The target is an ATP/GTP-binding protein from Gammaproteobacteria, possibly a single domain of it: MQRRLTFTHHRASPGLVNVPRHWVRCNPQGTQIAFLMRDDNGIVQLWLISPQGGEPRQLTHNKTDIQSAFNWHPSGEWLGFVLDNRIACAHAQSGEVEYLTENHANPPSADAVVFSPDGQWLAWMEDGQLWITETDR

The starting design is a 93-residue minibinder: SDVEVTEERDGDVINVTIIVDDKDDEDVRPIISEAVIATVLRFILAEGGPGLRPRDFSGRVKPLGTPDDPRFEVTVTIRGRQYTLNFTVRFRN

Backbone model:
């Protein structure tokens, strides 16, 4: 039985961001669910909610939209995504965002950003090529 | 999982089938892209072995096929040796 875990009726931009609902992702530990939702300024941010429900907590406070689907680092301590045409990660407790790449002329694909199973690498598609960077995490 | 992946290897050519549950008319490109990238990463790590660094490999993706029959040719080079991963995507209703 599936329960609804998000309540967005009190937001200026009601509802989840217009992305498939299967991009709502539980961390490896099973203790937090991350998802994308617009904040009060209309900016797409990462949010966290308990699998048992309750009020979502805004995790990231970026000045620009997150530009991609996201994934959890296998440690559960970070999430990876595209921000400002760069590969970025956010710390799952603090919401601190760090860029892993410099700005490129072409944006990374919005479709997927994938951690290696050991978390040492993060890969994406850009301009018809497979790119990889070290996470140092 | 919404995705199943099977592989058949013939030397330096790996034929990969991705089976995607496509029941809701949602855009499945992100699911397919994730599966392709994940499969390539797993292959690179397995084939490259211990001590592999990002500079020891590269990869190129050549989209083929059509939206109704997506296919991808991914060429990876690992420590100077080239491999071809041929992806076929099948949809399960």
């Amino acid at each position: 039985m599936q329960r609804r875990l998000t309540f967005t009726h009190h937001r200026a931009s009601p509802g989840l961001v217009n992305v498939p609902r299967h991009w709502v992702r539980c961390n490896p530990q099973g203790t937090q669910i991350a998802f994308l939702m617009r904040d009060d300024n209309g900016i797409v941010q990462l949010w966290l909610i308990s699998p048992q429900g309750g009020e979502p907590r805004q995790l990231t406070h970026n000045k620009t939209d997150i530009q991609s689907a996201f994934n959890w680092h296998p440690s559960g301590e970070w999430l990876g995504f595209v921000l400002d045409n760069r590969i970025a990660c956010a710390h799952a407790q603090s919401g601190e965002v760090e860029y892993l790449t410099e700005n490129h002329a072409n944006p990374p694909s919005a479709d997927a950003v994938v951690f290696s199973p050991d978390g040492q690498w993060l890969a994406w598609m850009e301009d018809g090529q497979l790119w990889i960077t070290e996470t140092d995490r | 999982s919404d995705v199943e992946v099977t592989e058949e290897r013939d030397g330096d050519v790996i034929n990969v089938t991705i089976i995607v549950d496509d029941k809701d008319d949602e855009d499945v490109r992100p699911i397919i892209s994730e599966a392709v990238i994940a499969t390539v990463l797993r292959f690179i790590l397995a084939e490259g072995g211990p001590g592999l660094r990002p500079r020891d490999f590269s990869g190129r993706v050549k989209p083929l096929g059509t939206p109704d029959d997506p296919r991808f040719e991914v060429t990876v080079t690992i420590r100077g040796r080239q491999y071809t991963l041929n992806f076929t995507v099948r949809f399960r209703n």

The binder's first helix lies across a largely nonpolar target surface formed by Val114 and the strand residues Trp121, Ala123, Met125, Leu130 and Ile132. Beside it, target loops present His22, Trp23, Arg25, Asn71 and Asp111. All structures and binding outcomes here are predictions, with no measurements behind them. Each variant is made from and compared with the template, the best design so far.

The first variant is Glu26Asp/Glu34Asn/Leu41Phe. In the template, Glu26 grazes target Arg21, while Glu34 forms a salt bridge with target Arg25, hydrogen-bonds to Asn71 and touches Val114. Binder Leu41 rests against target Ser116, Ala123 and Ile132. With these swaps, the binder is expected to bind far less tightly. No reliable pose emerges. Phenylalanine may crowd the leucine site, but the three effects cannot be separated.

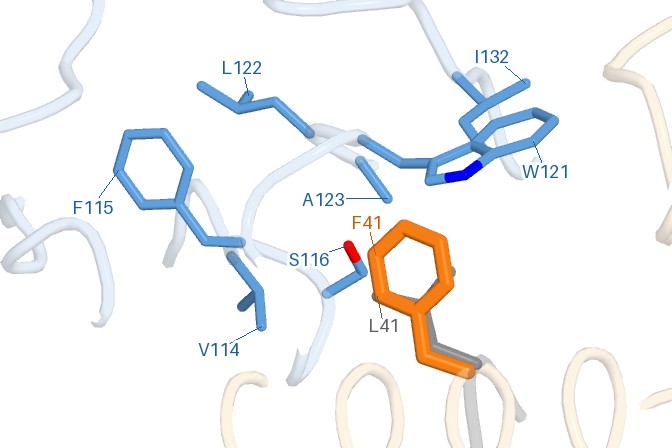
Leu41Phe, with the old side chain gray, the new one orange, and target residues, including Ser116, Ala123 and Ile132, blue. In every panel, a dashed line is a polar contact in that particular model; a bond that most other predictions lack is treated as absent in the text.

Ser33His/Leu41Val/Val61Arg replaces the same leucine, along with Ser33, which hydrogen-bonds to target Asp111, and strand residue Val61, which touches target Met125. Compared with the template, it produces much looser predicted binding. The binder cannot be placed confidently, and any of the three altered contacts could be responsible.

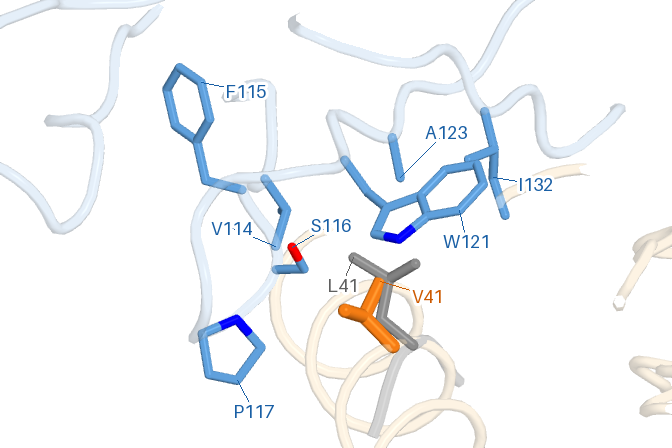
Leu41Val near target Ser116, Ala123 and Ile132.

Ile37Glu changes a helix residue nestled among target Val114, Ala123, Trp124, Met125 and Leu130. The swap leaves a far weaker predicted binder, without a dependable pose. Burying a carboxylate among nonpolar groups probably costs too much hydration.

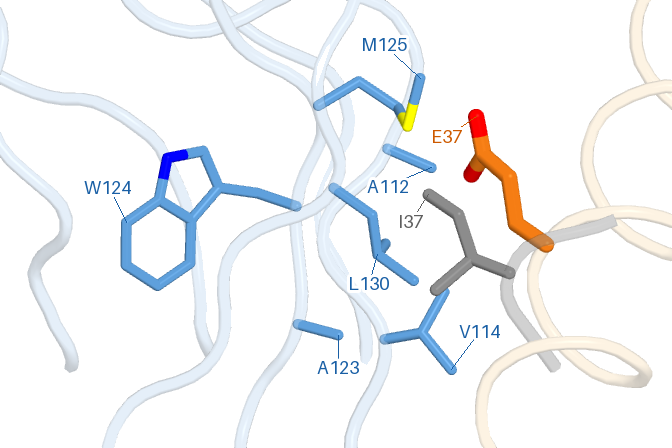
Ile37Glu among target Val114, Ala123, Met125 and Leu130.

Ile31Thr alters a helix residue that only brushes target His22 and Trp23. With it, the binder is expected to bind about as tightly, and the template stays. Threonine hydrogen-bonds to target His22, perhaps merely replacing bonds to water.

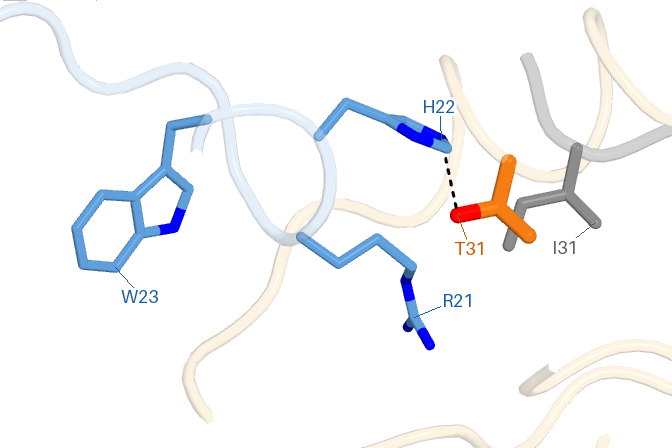
Ile31Thr beside target His22 and Trp23.

Glu34Ala removes the helix carboxylate that engages target Arg25 and Asn71. Relative to the template, it produces far looser computed binding. No convincing pose remains, suggesting that at least one of those polar contacts matters.

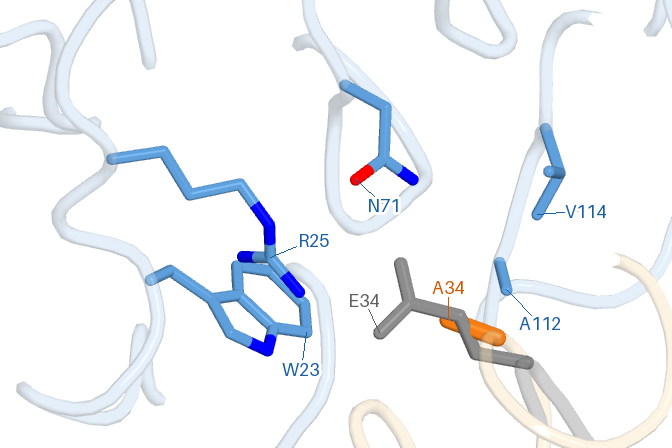
Glu34Ala near target Arg25, Asn71 and Val114.

Glu26Pro/Asp27Asn/Glu34Asn changes that glutamate and two loop residues, Glu26 and Asp27, which skim target Arg21 and Pro20 respectively. The swaps leave a stronger predicted binder, which becomes the template. Pro26 lightly touches target His22, while Asn27 hydrogen-bonds to that residue's backbone and lies against it and Trp23. Binder Asn34 keeps the bond to target Asn71 and contacts Trp23 and Val114. The glutamate's salt bridge thus seems dispensable here, although no single swap can take the credit. Glu34Asn also appears in the first variant, so its companions evidently matter.

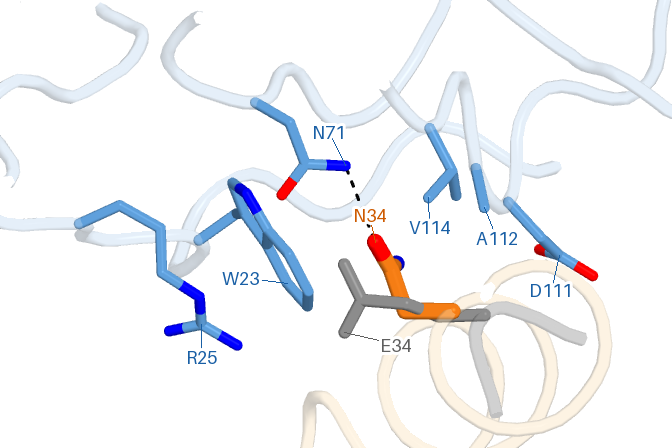
Glu34Asn near target Trp23, Arg25 and Asn71.

Arg29Thr shortens a helix residue that leans on target Asp111 and forms a salt bridge with it. With threonine, the binder is expected to bind less tightly. The new side chain scarcely reaches target Arg21 and Asp111, and the lost charge pair is the likely cost.

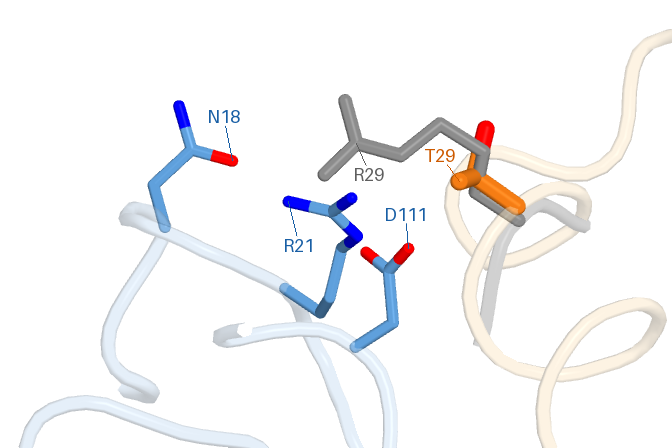
Arg29Thr with target Asn18, Arg21 and Asp111.

Ile31Tyr returns to the isoleucine, now in marginal contact with target Trp23 and Arg25. Against the template, it produces tighter predicted binding and is carried forward. Tyrosine settles against target Trp23, plausibly because its broad ring suits the indole. Elsewhere, binder Asp2 gains a salt bridge to target Arg25.

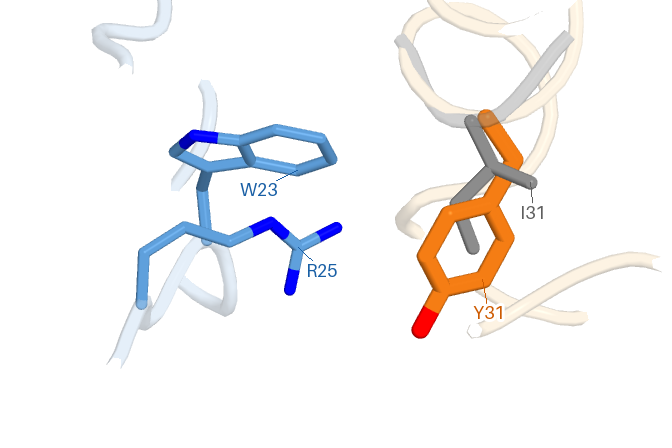
Ile31Tyr beside target Trp23 and Arg25.

Tyr31Gln exchanges the ring lying on target Trp23 for a flexible amide. This leaves a weaker predicted binder. Glutamine hardly touches the indole and binder Asp2 loses its salt bridge, consistent with a useful role for the ring.

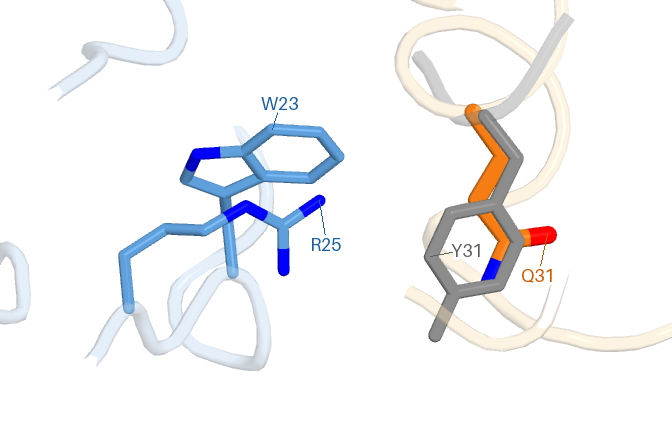
Tyr31Gln beside target Trp23 and Arg25.

Tyr31Ala cuts the same side chain to a methyl group. With it, the binder is expected to bind far less tightly. Alanine still meets target Trp23, but the pose shifts, and binder Pro26 and Asn27 no longer pack against target His22. Tyrosine's bulk may help set the spacing for those neighbouring contacts.

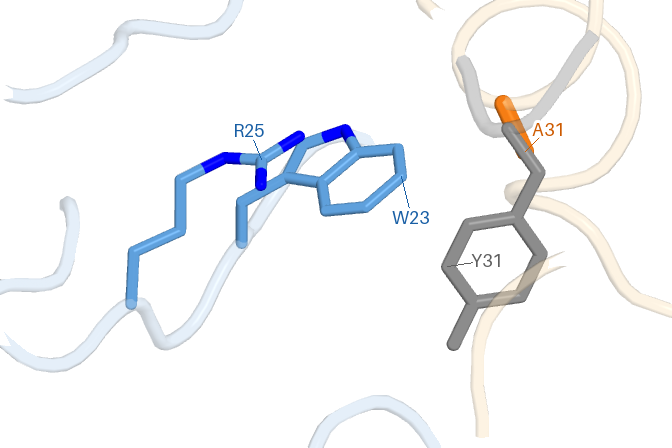
Tyr31Ala beside target Trp23 and Arg25.

Ile37Glu/Arg42Met/Phe57Tyr alters the isoleucine in the nonpolar patch, a helix arginine grazing target Pro117, and a strand phenylalanine resting on target Trp121 and Ile132. Compared with the template, it produces much looser modelled binding, with no trustworthy pose. Given its earlier effect alone, Ile37Glu could suffice to explain this.

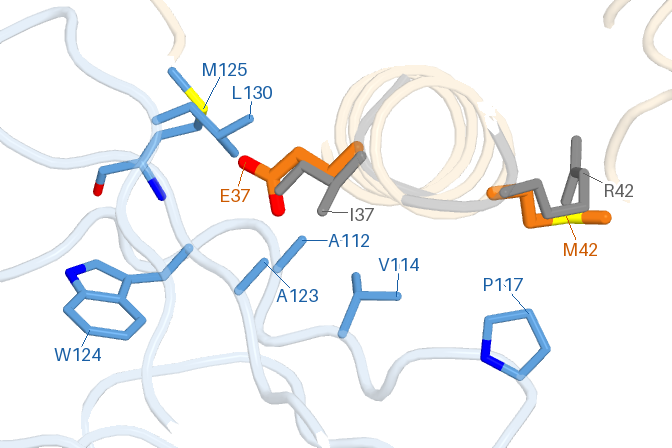
Ile37Glu and Arg42Met, laid onto the template's pose, near target Val114, Pro117 and Met125.

Pro26Ile replaces the loop proline, which in this template sits against target His22. The swap leaves a far weaker predicted binder. Isoleucine retains that contact and makes a backbone hydrogen bond to target Arg4, but the pose moves and binder Asn27 loses its hold on target His22 and Trp23. Proline's restricted backbone may position its neighbour.

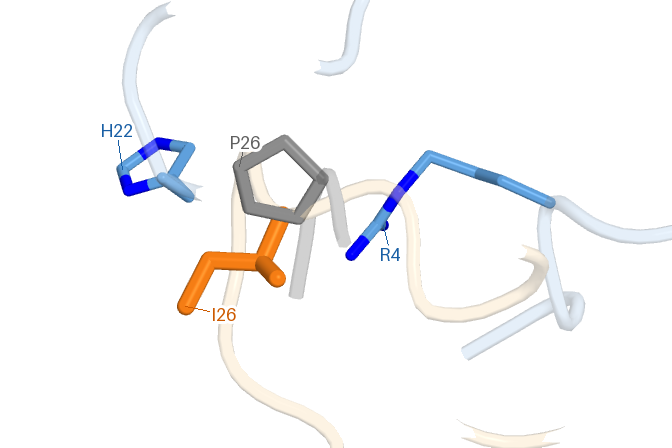
Pro26Ile near target Arg4 and His22, with the template laid onto the variant's pose.

Gln82Glu adds a charge at a strand position with no lasting target contact. With it, the binder is expected to bind about as tightly, and the swap is not kept. Glutamate finds no steady partner either, which probably explains the indifference.

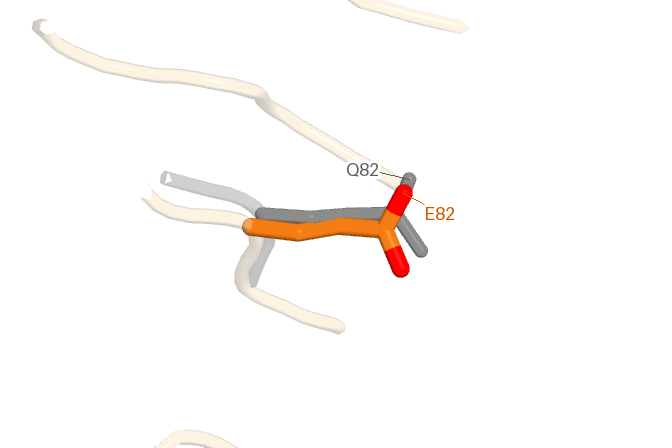
Gln82Glu, with the template laid onto the variant's pose and no target residue close enough to draw.

Asn34Phe/Ile44Arg/Arg60Leu changes the asparagine engaging target Asn71 and Trp23, a helix isoleucine against target Trp121, and a strand arginine brushing target Gly128 and Gln129. Relative to the template, it produces far looser predicted binding. The pose is uncertain. A lost hydrogen bond at binder position 34 and a new charge at 44 are both plausible causes.

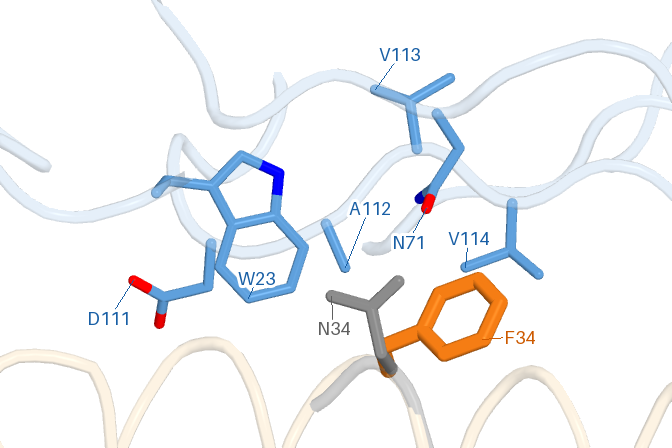
Asn34Phe, laid onto the template's pose, near target Trp23, Asn71 and Val114.

Val40Ser replaces a helix residue in contact with target Leu130. It leaves a stronger predicted binder and gives the new template. Serine barely reaches that leucine, but binder Ser33 gains a hydrogen bond to target Asp111, Val36 meets target Met125, and Ile37 meets target Ala112. Some other contacts lapse, including binder Asp2's salt bridge. The smaller side chain may let the helix seat more favorably.

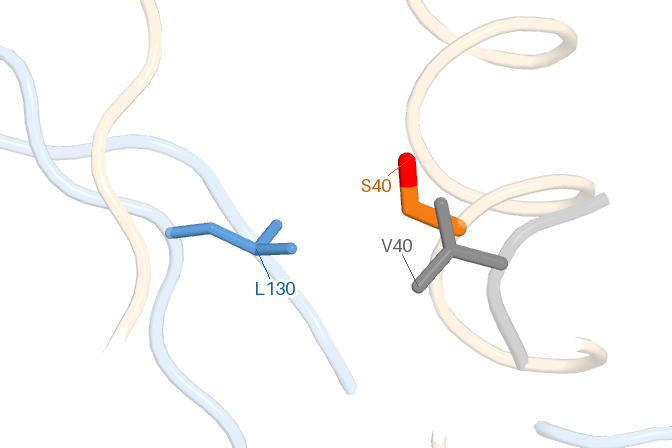
Val40Ser beside target Leu130.

Phe57Val trims the strand residue now lying on target Leu130 and Ile132. With valine, the binder is expected to bind about as tightly, so phenylalanine stays. Valine still touches target Ile132 and binder Pro54 gains contact with target Glu134, suggesting that the full ring is unnecessary.

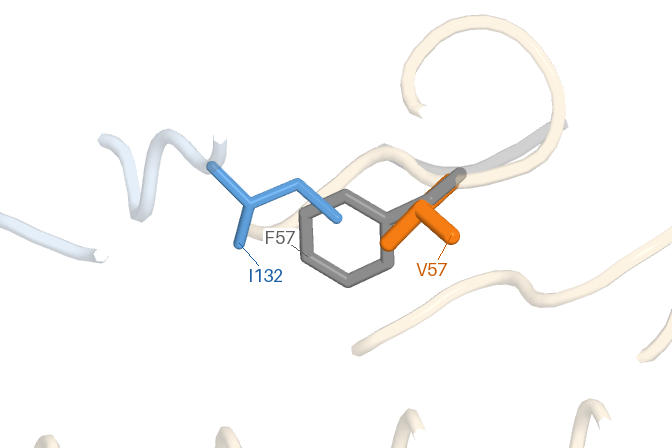
Phe57Val beside target Ile132, with the template laid onto the variant's pose.

The best design of the series, predicted to bind far more tightly than the start, carries Glu26Pro/Asp27Asn/Ile31Tyr/Glu34Asn/Val40Ser: SDVEVTEERDGDVINVTIIVDDKDDPNVRPYISNAVIATSLRFILAEGGPGLRPRDFSGRVKPLGTPDDPRFEVTVTIRGRQYTLNFTVRFRN

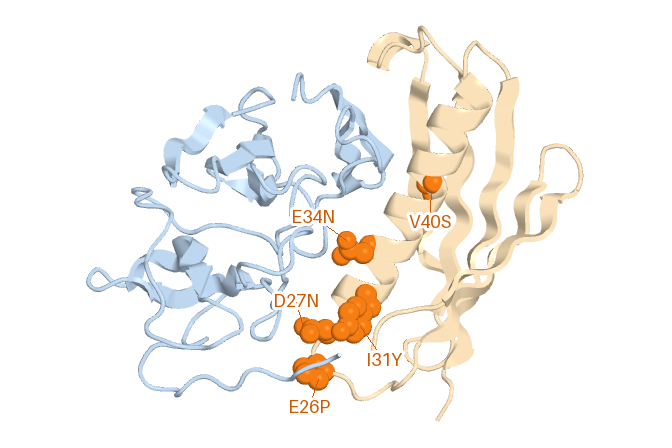
The final complex, with the target pale blue, the binder pale orange, and side chains that differ from the start as orange spheres.

The predictions favor a binder whose helix sets a nonpolar side chain, Ile37, into the target patch around Val114, Ala123 and Met125. Binder Leu41 and Leu45 extend that surface toward target Trp121, while small Ser40 is preferred to valine. Alongside, binder Gly59 and Val61 pair backbone to backbone with target Leu130 and Gly128, and binder position 57 accepts either phenylalanine or valine.

At the target's loops, the favored binder offers an aromatic ring at 31 for Trp23, a positive charge at 29 for Asp111, and a hydrogen-bonding side chain at 34 for Asn71, with Pro26 and Asn27 against target His22. The predictions argue against a carboxylate at binder position 37, alanine at 31 or 34, threonine at 29, and exchanging the loop proline for isoleucine.